Researcher: The target is a type 1 glutamine amidotransferase-like domain-containing protein from Actinomycetota.

Target sequence: MVELGWKSVGMLELTALPSIDEENWVPMVRETDALLVCGGDVLYLHHWMRESGLADLFPSLSETVYVGLSAGSMVMAPHVGQEFVGWKPAADGDSALGVVGFSIFPHLDNVMCPQNTMADAEKWAARVPVPGYAVDDETAIMVVDGAVQVISEGHWKLFER

Starting binder sequence: PEHRVFKVIVRLSSGNILEIFVLVPKNVKDDGEVRRIVERAVDDFKDFLGVDVDHEIEMVELPTKRPVYSYKELQ

Co-folded model of the target and the binder:
């Protein structure tokens, strides 16, 4: 077995970060091997990433792997798609961090998300202005130095622009 | 409801370290119940990661400058 796994993994509570001293979380973000981000509403997550100051650290993280799940993956896109707008700050429609150049439609064919079908993914993809990946829960998208690779034991589709 | 914030260092028997924040409702005052909430959060996170090894924790409550509310207020 290859021992190339991560030695440390961090998980943040974003709503707590503005209320605690930065010395208690900034070093963790900079020094952990992997930072795991989950969430529910993607634009609420985006707001808190900006408000907490976490988003401002991302350009400086050279050795930390960001692992996003659900909203945590979608927030890295430039646009999330109007189908995923729930909580909305005043100004930006469906804009998010734009760390990657594609958008993500998650939970494809998940029984707990019955509206997340390929047909709905096609409608979503037609409305986002960048390439879109529709992925099920057995699919991961890996980005290393701008190179995108899909790793899957399930099904997924790329909608090109 | 307001929450207390705990920083939790999880040392897995494999040698890996997890660093998580755990929110505990302010009305929970019993230290034993606080510990149980933290251990449950750690077990949930281990299950999420697919980790099936023993762990030990160190935990510390962090002072807060203003109220902390759970992220799960989403629509």
């Amino acid at each position: 077995m290859v021992e190339l796994g991560w030695k440390s993994v961090g998980m943040l509570e974003l709503t707590a970060l503005p209320s605690i001293d930065e010395e208690n979380w900034v070093p963790m973000v900079r020094e952990t091997d992997a930072l795991l981000v989950c969430g529910g509403d993607v634009l609420y997550l985006h707001h808190w990433m900006r408000e907490s100051g976490l988003a401002d650290l991302f350009p400086s993280l050279s050795e930390t792997v960001y692992v996003g799940l659900s909203a945590g993956s979608m927030v890295m896109a430039p646009h999330v798609g109007q189908e995923f707008v729930g909580w909305k700050p005043a100004a930006d429609g469906d804009s998010a961090l734009g760390v990657v150049g594609f958008s993500i439609f998650p939970h494809l064919d998940n029984v707990m998300c019955p509206q997340n079908t390929m047909a709905d993914a096609e409608k979503w993809a037609a409305r986002v202005p960048v390439p879109g990946y529709a992925v099920d829960d057995e699919t991961a998208i890996m980005v290393v130095d701008g190179a995108v690779q899909v790793i899957s034991e399930g099904h997924w589709k790329l909608f090109e622009r | 409801p307001e929450h207390r914030v705990f920083k939790v260092i999880v040392r897995l028997s494999s040698g890996n370290i997890l660093e998580i924040f755990v929110l505990v409702p302010k009305n929970v005052k019993d230290d034993g119940e606080v510990r149980r909430i933290v251990e449950r959060a750690v077990d949930d996170f281990k299950d999420f990661l697919g980790v099936d090894v023993d762990h030990e924790i160190e935990m510390v409550e962090l002072p807060t400058k203003r109220p902390v509310y759970s992220y799960k207020e989403l629509q």

Modeller: All the structures and binding effects discussed here are computed predictions, not measurements.

Researcher: What is the expected binding outcome of L to I at position 49, in the binder's first helix?

Modeller: Probably unchanged binding. Leucine only grazes the target's L36, and isoleucine does the same. Both are hydrophobic and equal in size, so moving the branch seems to matter little at such a light contact. The starting design stays.

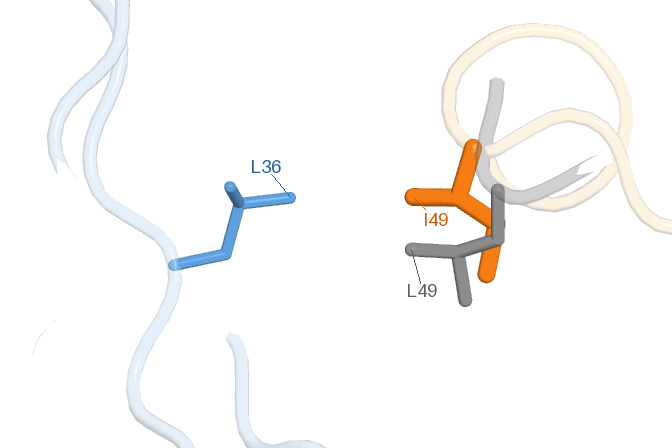
L to I at position 49, with the old side chain gray, the new one orange and the target's L36 blue. Throughout, dashed lines are the polar contacts of just the one model drawn; the discussion ignores those that don't recur across predictions.

Researcher: Does P to F at position 67, in the binder's long final loop, hurt or help binding?

Modeller: It is predicted to hurt, and is dropped. Proline just brushes the target's S19, while the phenylalanine variant cannot be placed reliably on the target. Proline restricts the backbone, so it may hold this loop in shape for its neighbors to make their contacts.

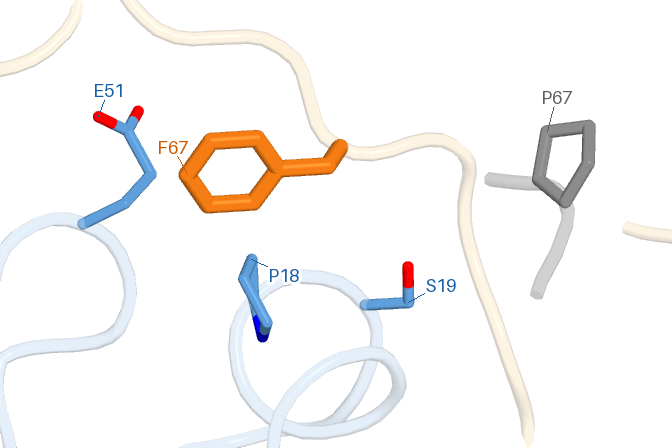
P to F at position 67, overlaid on the earlier pose, with the target's P18, S19 and E51.

Researcher: Would you expect F to E at position 21, on the binder's second strand, to loosen its hold?

Modeller: Yes, the predicted hold loosens, so F21 stays. It makes a backbone hydrogen bond with the target's M11 and rests against the target's L12, E13, I20, W25 and M28. With glutamate the pose becomes uncertain. A negative charge is plausibly unwelcome among mostly nonpolar groups and beside the acidic E13.

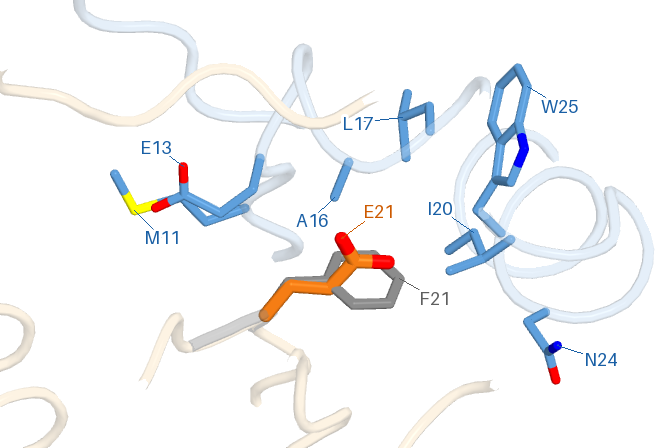
F to E at position 21, overlaid on the earlier pose, with target residues including M11, E13, I20 and W25.

Researcher: What outcome is expected from E to H at position 19, on that strand, together with Q to V at position 75, the binder's last residue?

Modeller: Probably diminished binding, and neither is kept. E19 pairs its backbone with the target's V9 and M11 and lies against its M28, while Q75 skims the target's W87. The variant has no dependable pose, and this pair alone cannot tell us which change is responsible.

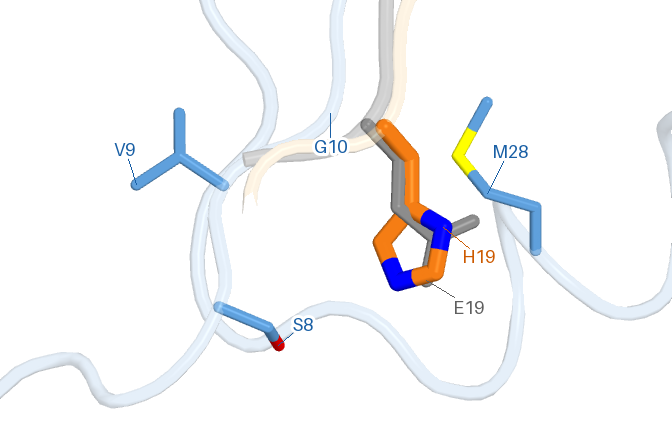
E to H at position 19, with the target's S8, V9, G10 and M28.

Researcher: Does I to Q at position 17, also on the second strand, hurt or help?

Modeller: Neither, as modelled, so it is not adopted. Both residues form backbone hydrogen bonds with the target's K7 and V9, though the binder's F48 loses touch with the target's C38. Position 17 binds through its main chain, which may be why a polar side chain serves about as well.

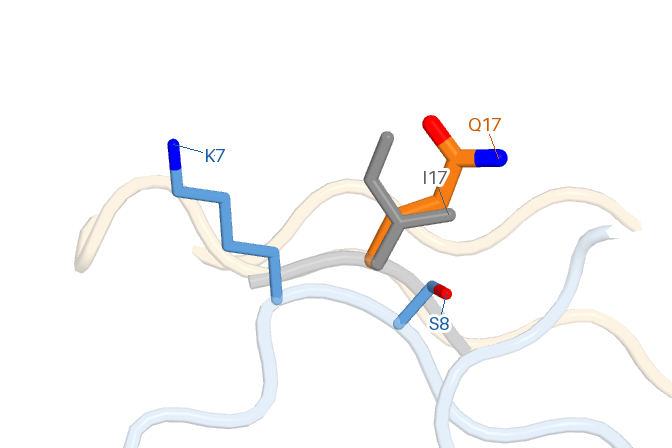
I to Q at position 17, with the target's K7 and S8.

Researcher: Would E to M at position 19, with R to S at position 66 in the final loop, loosen the hold?

Modeller: No, the predicted hold is about the same, and neither is carried forward. The binder's M19 retains the backbone pairing and the contact with the target's M28, and also reaches its T32. Serine gives up arginine's hydrogen bond to the target's P18 and its packing against P18 and S19, but keeps the backbone bond to S19 and adds a side-chain one. The binder's N16 also meets the target's V2. Gains and losses may cancel.

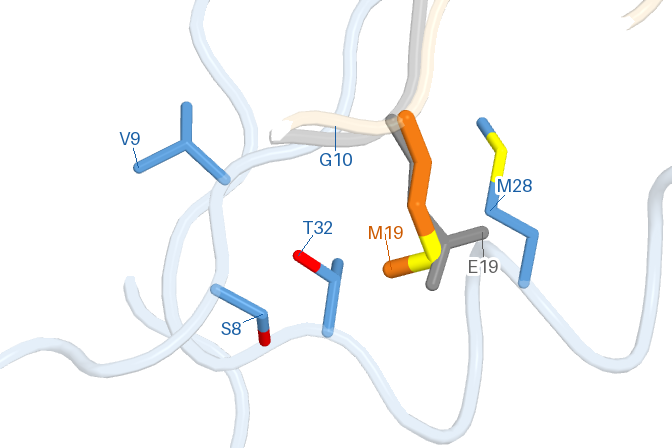
E to M at position 19, with target residues including V9, M28 and T32.

Researcher: What is the expected outcome of L to H at position 23, farther along the binder's second strand?

Modeller: Probably weaker binding, so leucine stays. It leans on the target's E13, and with histidine no clear binding arrangement emerges. Glutamate has a nonpolar stem as well as a charged tip, and leucine may fit that stem better than a polar ring can.

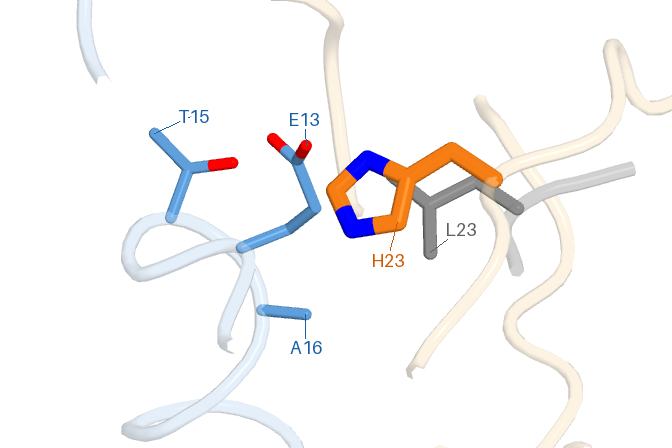
L to H at position 23, with the target's E13, T15 and A16.

Researcher: Does F to W at position 21 hurt or help?

Modeller: The prediction is that it hurts, and it is set aside. Phenylalanine fits among the target's L12, E13, I20, W25 and M28, whereas tryptophan leaves the binder's placement in doubt. The larger double ring may crowd this space and disturb the backbone bond to the target's M11.

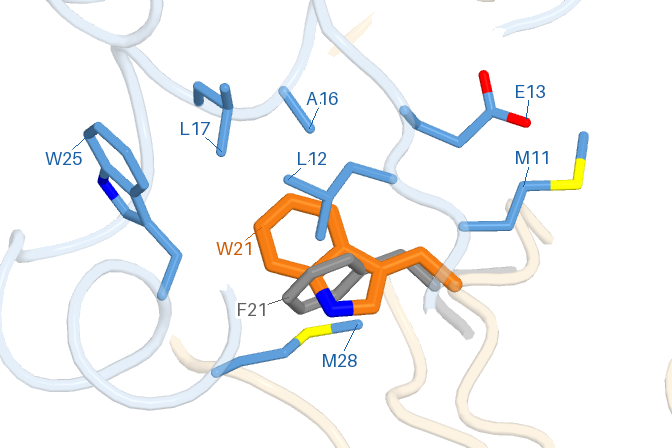
F to W at position 21, with target residues including M11, L12, E13, W25 and M28.

Researcher: Would Q to V at position 75, by itself, loosen the hold?

Modeller: Yes, it is predicted to loosen, so glutamine stays. The pose is again unreliable, and the slight touch on the target's W87 hardly explains why. This change could account for the earlier paired setback, leaving the effect of histidine at binder position 19 unknown.

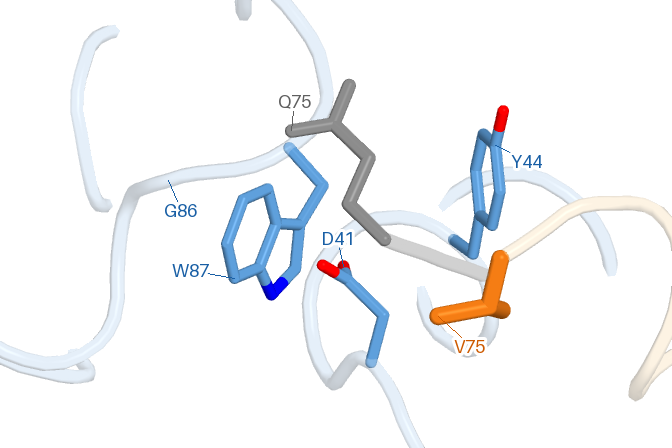
Q to V at position 75, with the target's D41, Y44, G86 and W87.

Researcher: What do you expect from F to E at position 21 plus K to Y at position 65, in the final loop?

Modeller: Probably diminished binding, and both are discarded. K65 lies against the target's S19 and bonds to it backbone to backbone. Neither that contact nor those of the binder's F21 can be traced in this poorly defined complex. Glutamate is already unfavorable alone, so we learn little about tyrosine.

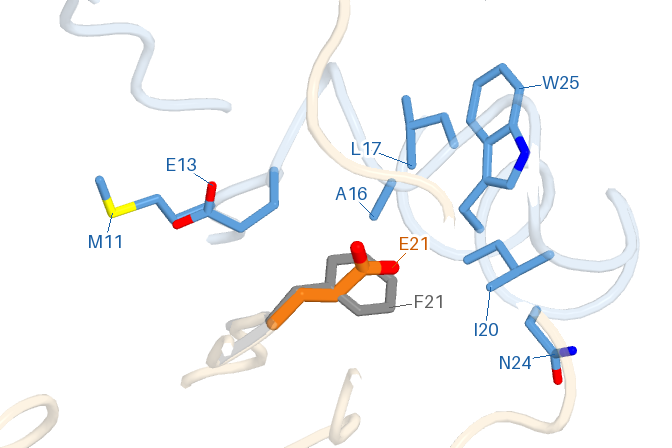
F to E at position 21, overlaid on the earlier pose, with target residues including M11, E13, I20 and W25.

Researcher: Do I to M at position 20 and F to Q at position 21, neighbors on the binder's second strand, hurt or help?

Modeller: They help predicted binding, and this becomes the best design so far. Methionine touches the target's M11 more lightly than isoleucine does. Glutamine gives up the ring's contacts with the target's I20, W25 and M28, but retains L12, E13 and the M11 backbone bond, and adds a hydrogen bond to the backbone of E13. Its neutral amide can donate that bond, which glutamate's carboxylate cannot. That is a plausible source of the gain, although neither change is tested alone.

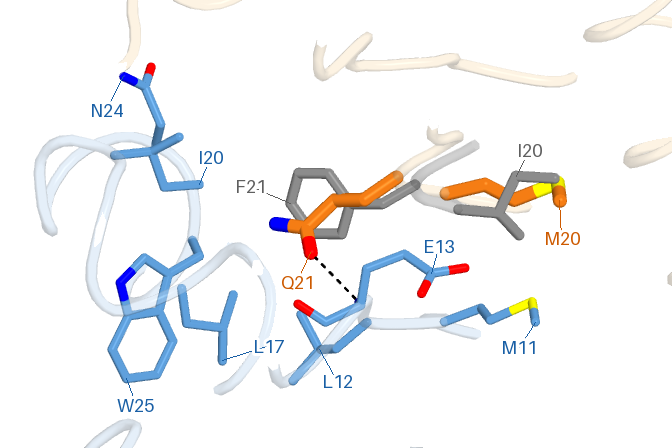
I to M at position 20 and F to Q at position 21, with target residues including M11, L12, E13 and W25.

Researcher: Would you expect N to D at position 16, early in the same strand, to loosen that design's hold?

Modeller: No, the predicted hold tightens greatly, making this the best design so far. Asparagine touches the target's V2 and hydrogen-bonds to the backbone of its W6, yet aspartate has no lasting target contact. Elsewhere, the binder's F45 gains the target's V9, its F48 loses the target's L69, and its Y71 loses a hydrogen bond to the target's L45. These contacts do not explain so large a gain.

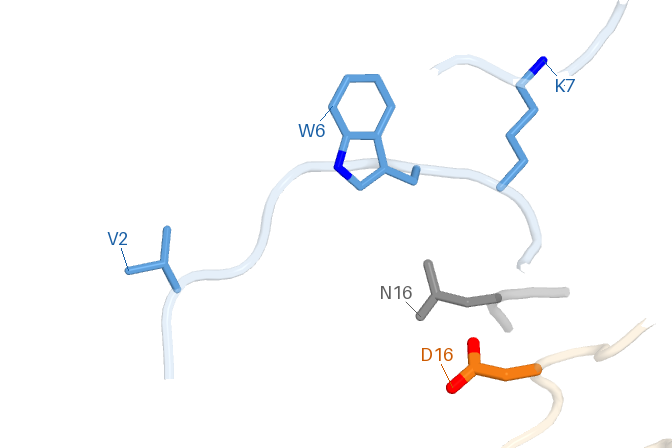
N to D at position 16, with the target's V2, W6 and K7.

Researcher: What is the expected outcome of L to R at position 49?

Modeller: Probably improved binding, and it joins the best design so far. In the preceding design, this helix leucine rests on the target's V9. Arginine instead hydrogen-bonds to the target's S8, while the binder's F45 lets go of V9. A long side chain with a hydrogen-bonding tip seems to offer something here that neither leucine nor isoleucine can.

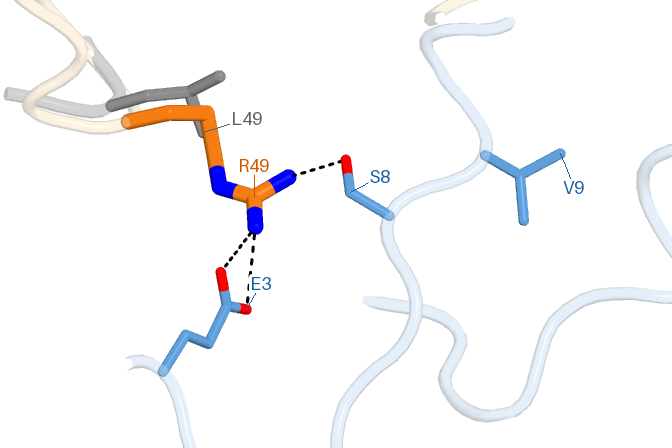
L to R at position 49, with the target's E3, S8 and V9.

Researcher: Does F to L at position 48, in that helix, hurt or help when paired with P to H at position 63, in the final loop?

Modeller: The pair is predicted to hurt badly, and is not kept. F48 nestles against the target's L36 and C38, and P63 lightly meets the target's S19 and I20. The variant has no trustworthy pose. A smaller side chain could leave a gap, and losing proline could relax the loop, but the two effects cannot be separated.

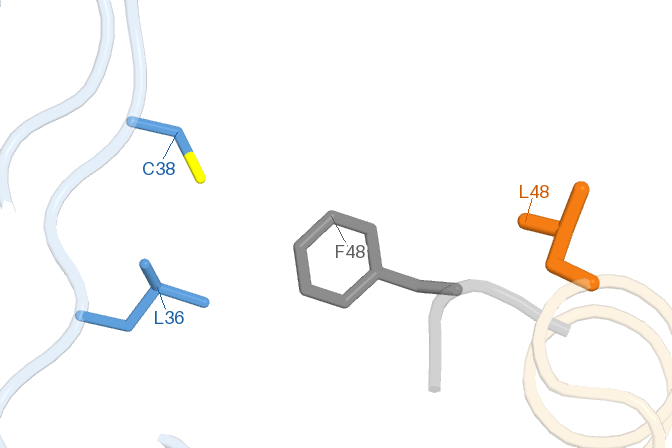
F to L at position 48, overlaid on the earlier pose, with the target's L36 and C38.

Researcher: Would K to F at position 65 loosen the hold?

Modeller: Yes, sharply, according to the prediction, so lysine stays. Its backbone bond and packing with the target's S19 give way to an uncertain pose. Phenylalanine could in principle make the same backbone bond, so the trouble may be a rigid, nonpolar ring replacing a flexible, charged chain.

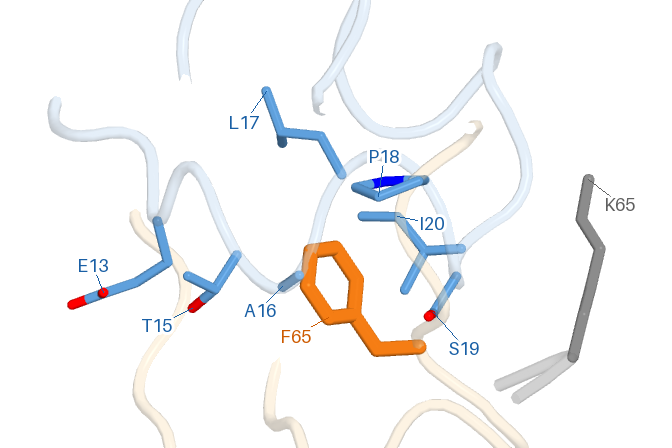
K to F at position 65, overlaid on the earlier pose, with target residues including P18, S19 and I20.

Researcher: What outcome do you expect from R to T at position 66?

Modeller: Probably much weaker binding, so arginine stays. It lies along the target's P18 and S19, with a backbone bond to S19, while the threonine variant cannot be positioned with confidence. Serine is tolerated here in an earlier design, alongside another change, so shortness alone is a doubtful explanation. Threonine's branch close to the backbone may strain the loop.

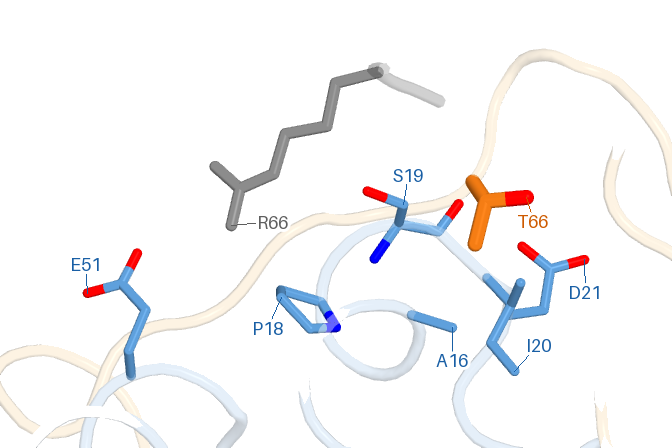
R to T at position 66, overlaid on the earlier pose, with target residues including P18, S19 and D21.

Researcher: Do Y to M at position 71 and L to M at position 74, near the binder's tail end, hurt or help?

Modeller: They hurt considerably in the prediction, and neither is kept. The binder's M71 still touches the target's T15, Y44 and W48, but lacks the backbone hydrogen bond to Y44 seen with tyrosine. Position 74 moves from the target's W48 to Y44, the pose shifts, and the binder's Q75 also loses its backbone bond to Y44. Flexible methionines may seat the tail less firmly on this aromatic patch, though neither can be singled out.

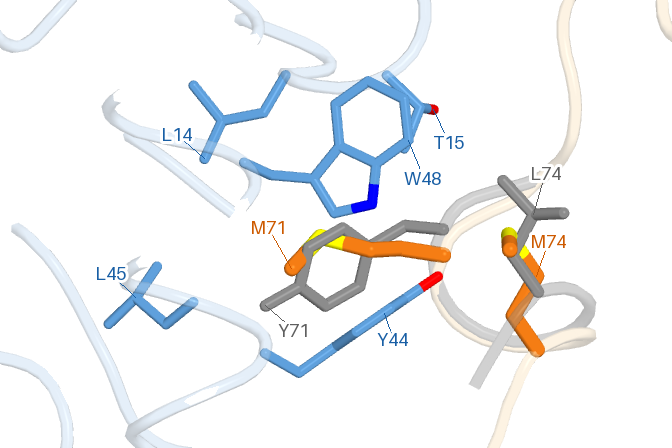
Y to M at position 71 and L to M at position 74, with target residues including T15, Y44 and W48.

Researcher: Which design is best overall?

Modeller: The one carrying N to D at position 16, I to M at position 20, F to Q at position 21 and L to R at position 49. Its predicted binding is far better than the starting design's, and its interface is modelled with confidence.

Final binder sequence: PEHRVFKVIVRLSSGDILEMQVLVPKNVKDDGEVRRIVERAVDDFKDFRGVDVDHEIEMVELPTKRPVYSYKELQ

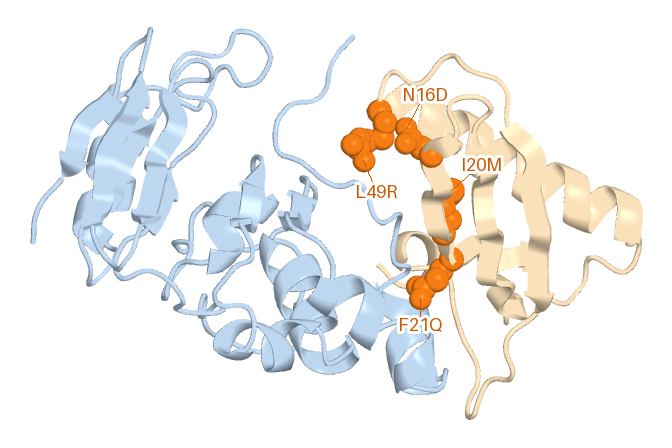
The whole final complex, with the target pale blue, the binder pale orange and side chains that differ from the start as orange spheres.

Researcher: What does this target want from a binder?

Modeller: The predictions favor a strand that pairs with the target's V9 and M11 through the backbone of binder positions 19 and 21. They favor neutral glutamine at 21, alongside methionine at 20, and leucine at 23 against the target's E13. Aspartate is preferred to asparagine at 16, for unclear reasons.

In the binder's helix, the favored design sets F45 against the target's M11 and F48 against its L36 and C38, with R49 donating a hydrogen bond to its S8. In the final loop, the binder's K65 and R66 hold the target's S19, while its Y71, L74 and Q75 cover the patch around the target's Y44 and W48.

The predictions argue against glutamate or tryptophan at binder position 21, histidine at 23, phenylalanine at 65 or 67, threonine at 66 and valine at 75. They also disfavor leucine at 48 paired with histidine at 63, and methionines at both 71 and 74.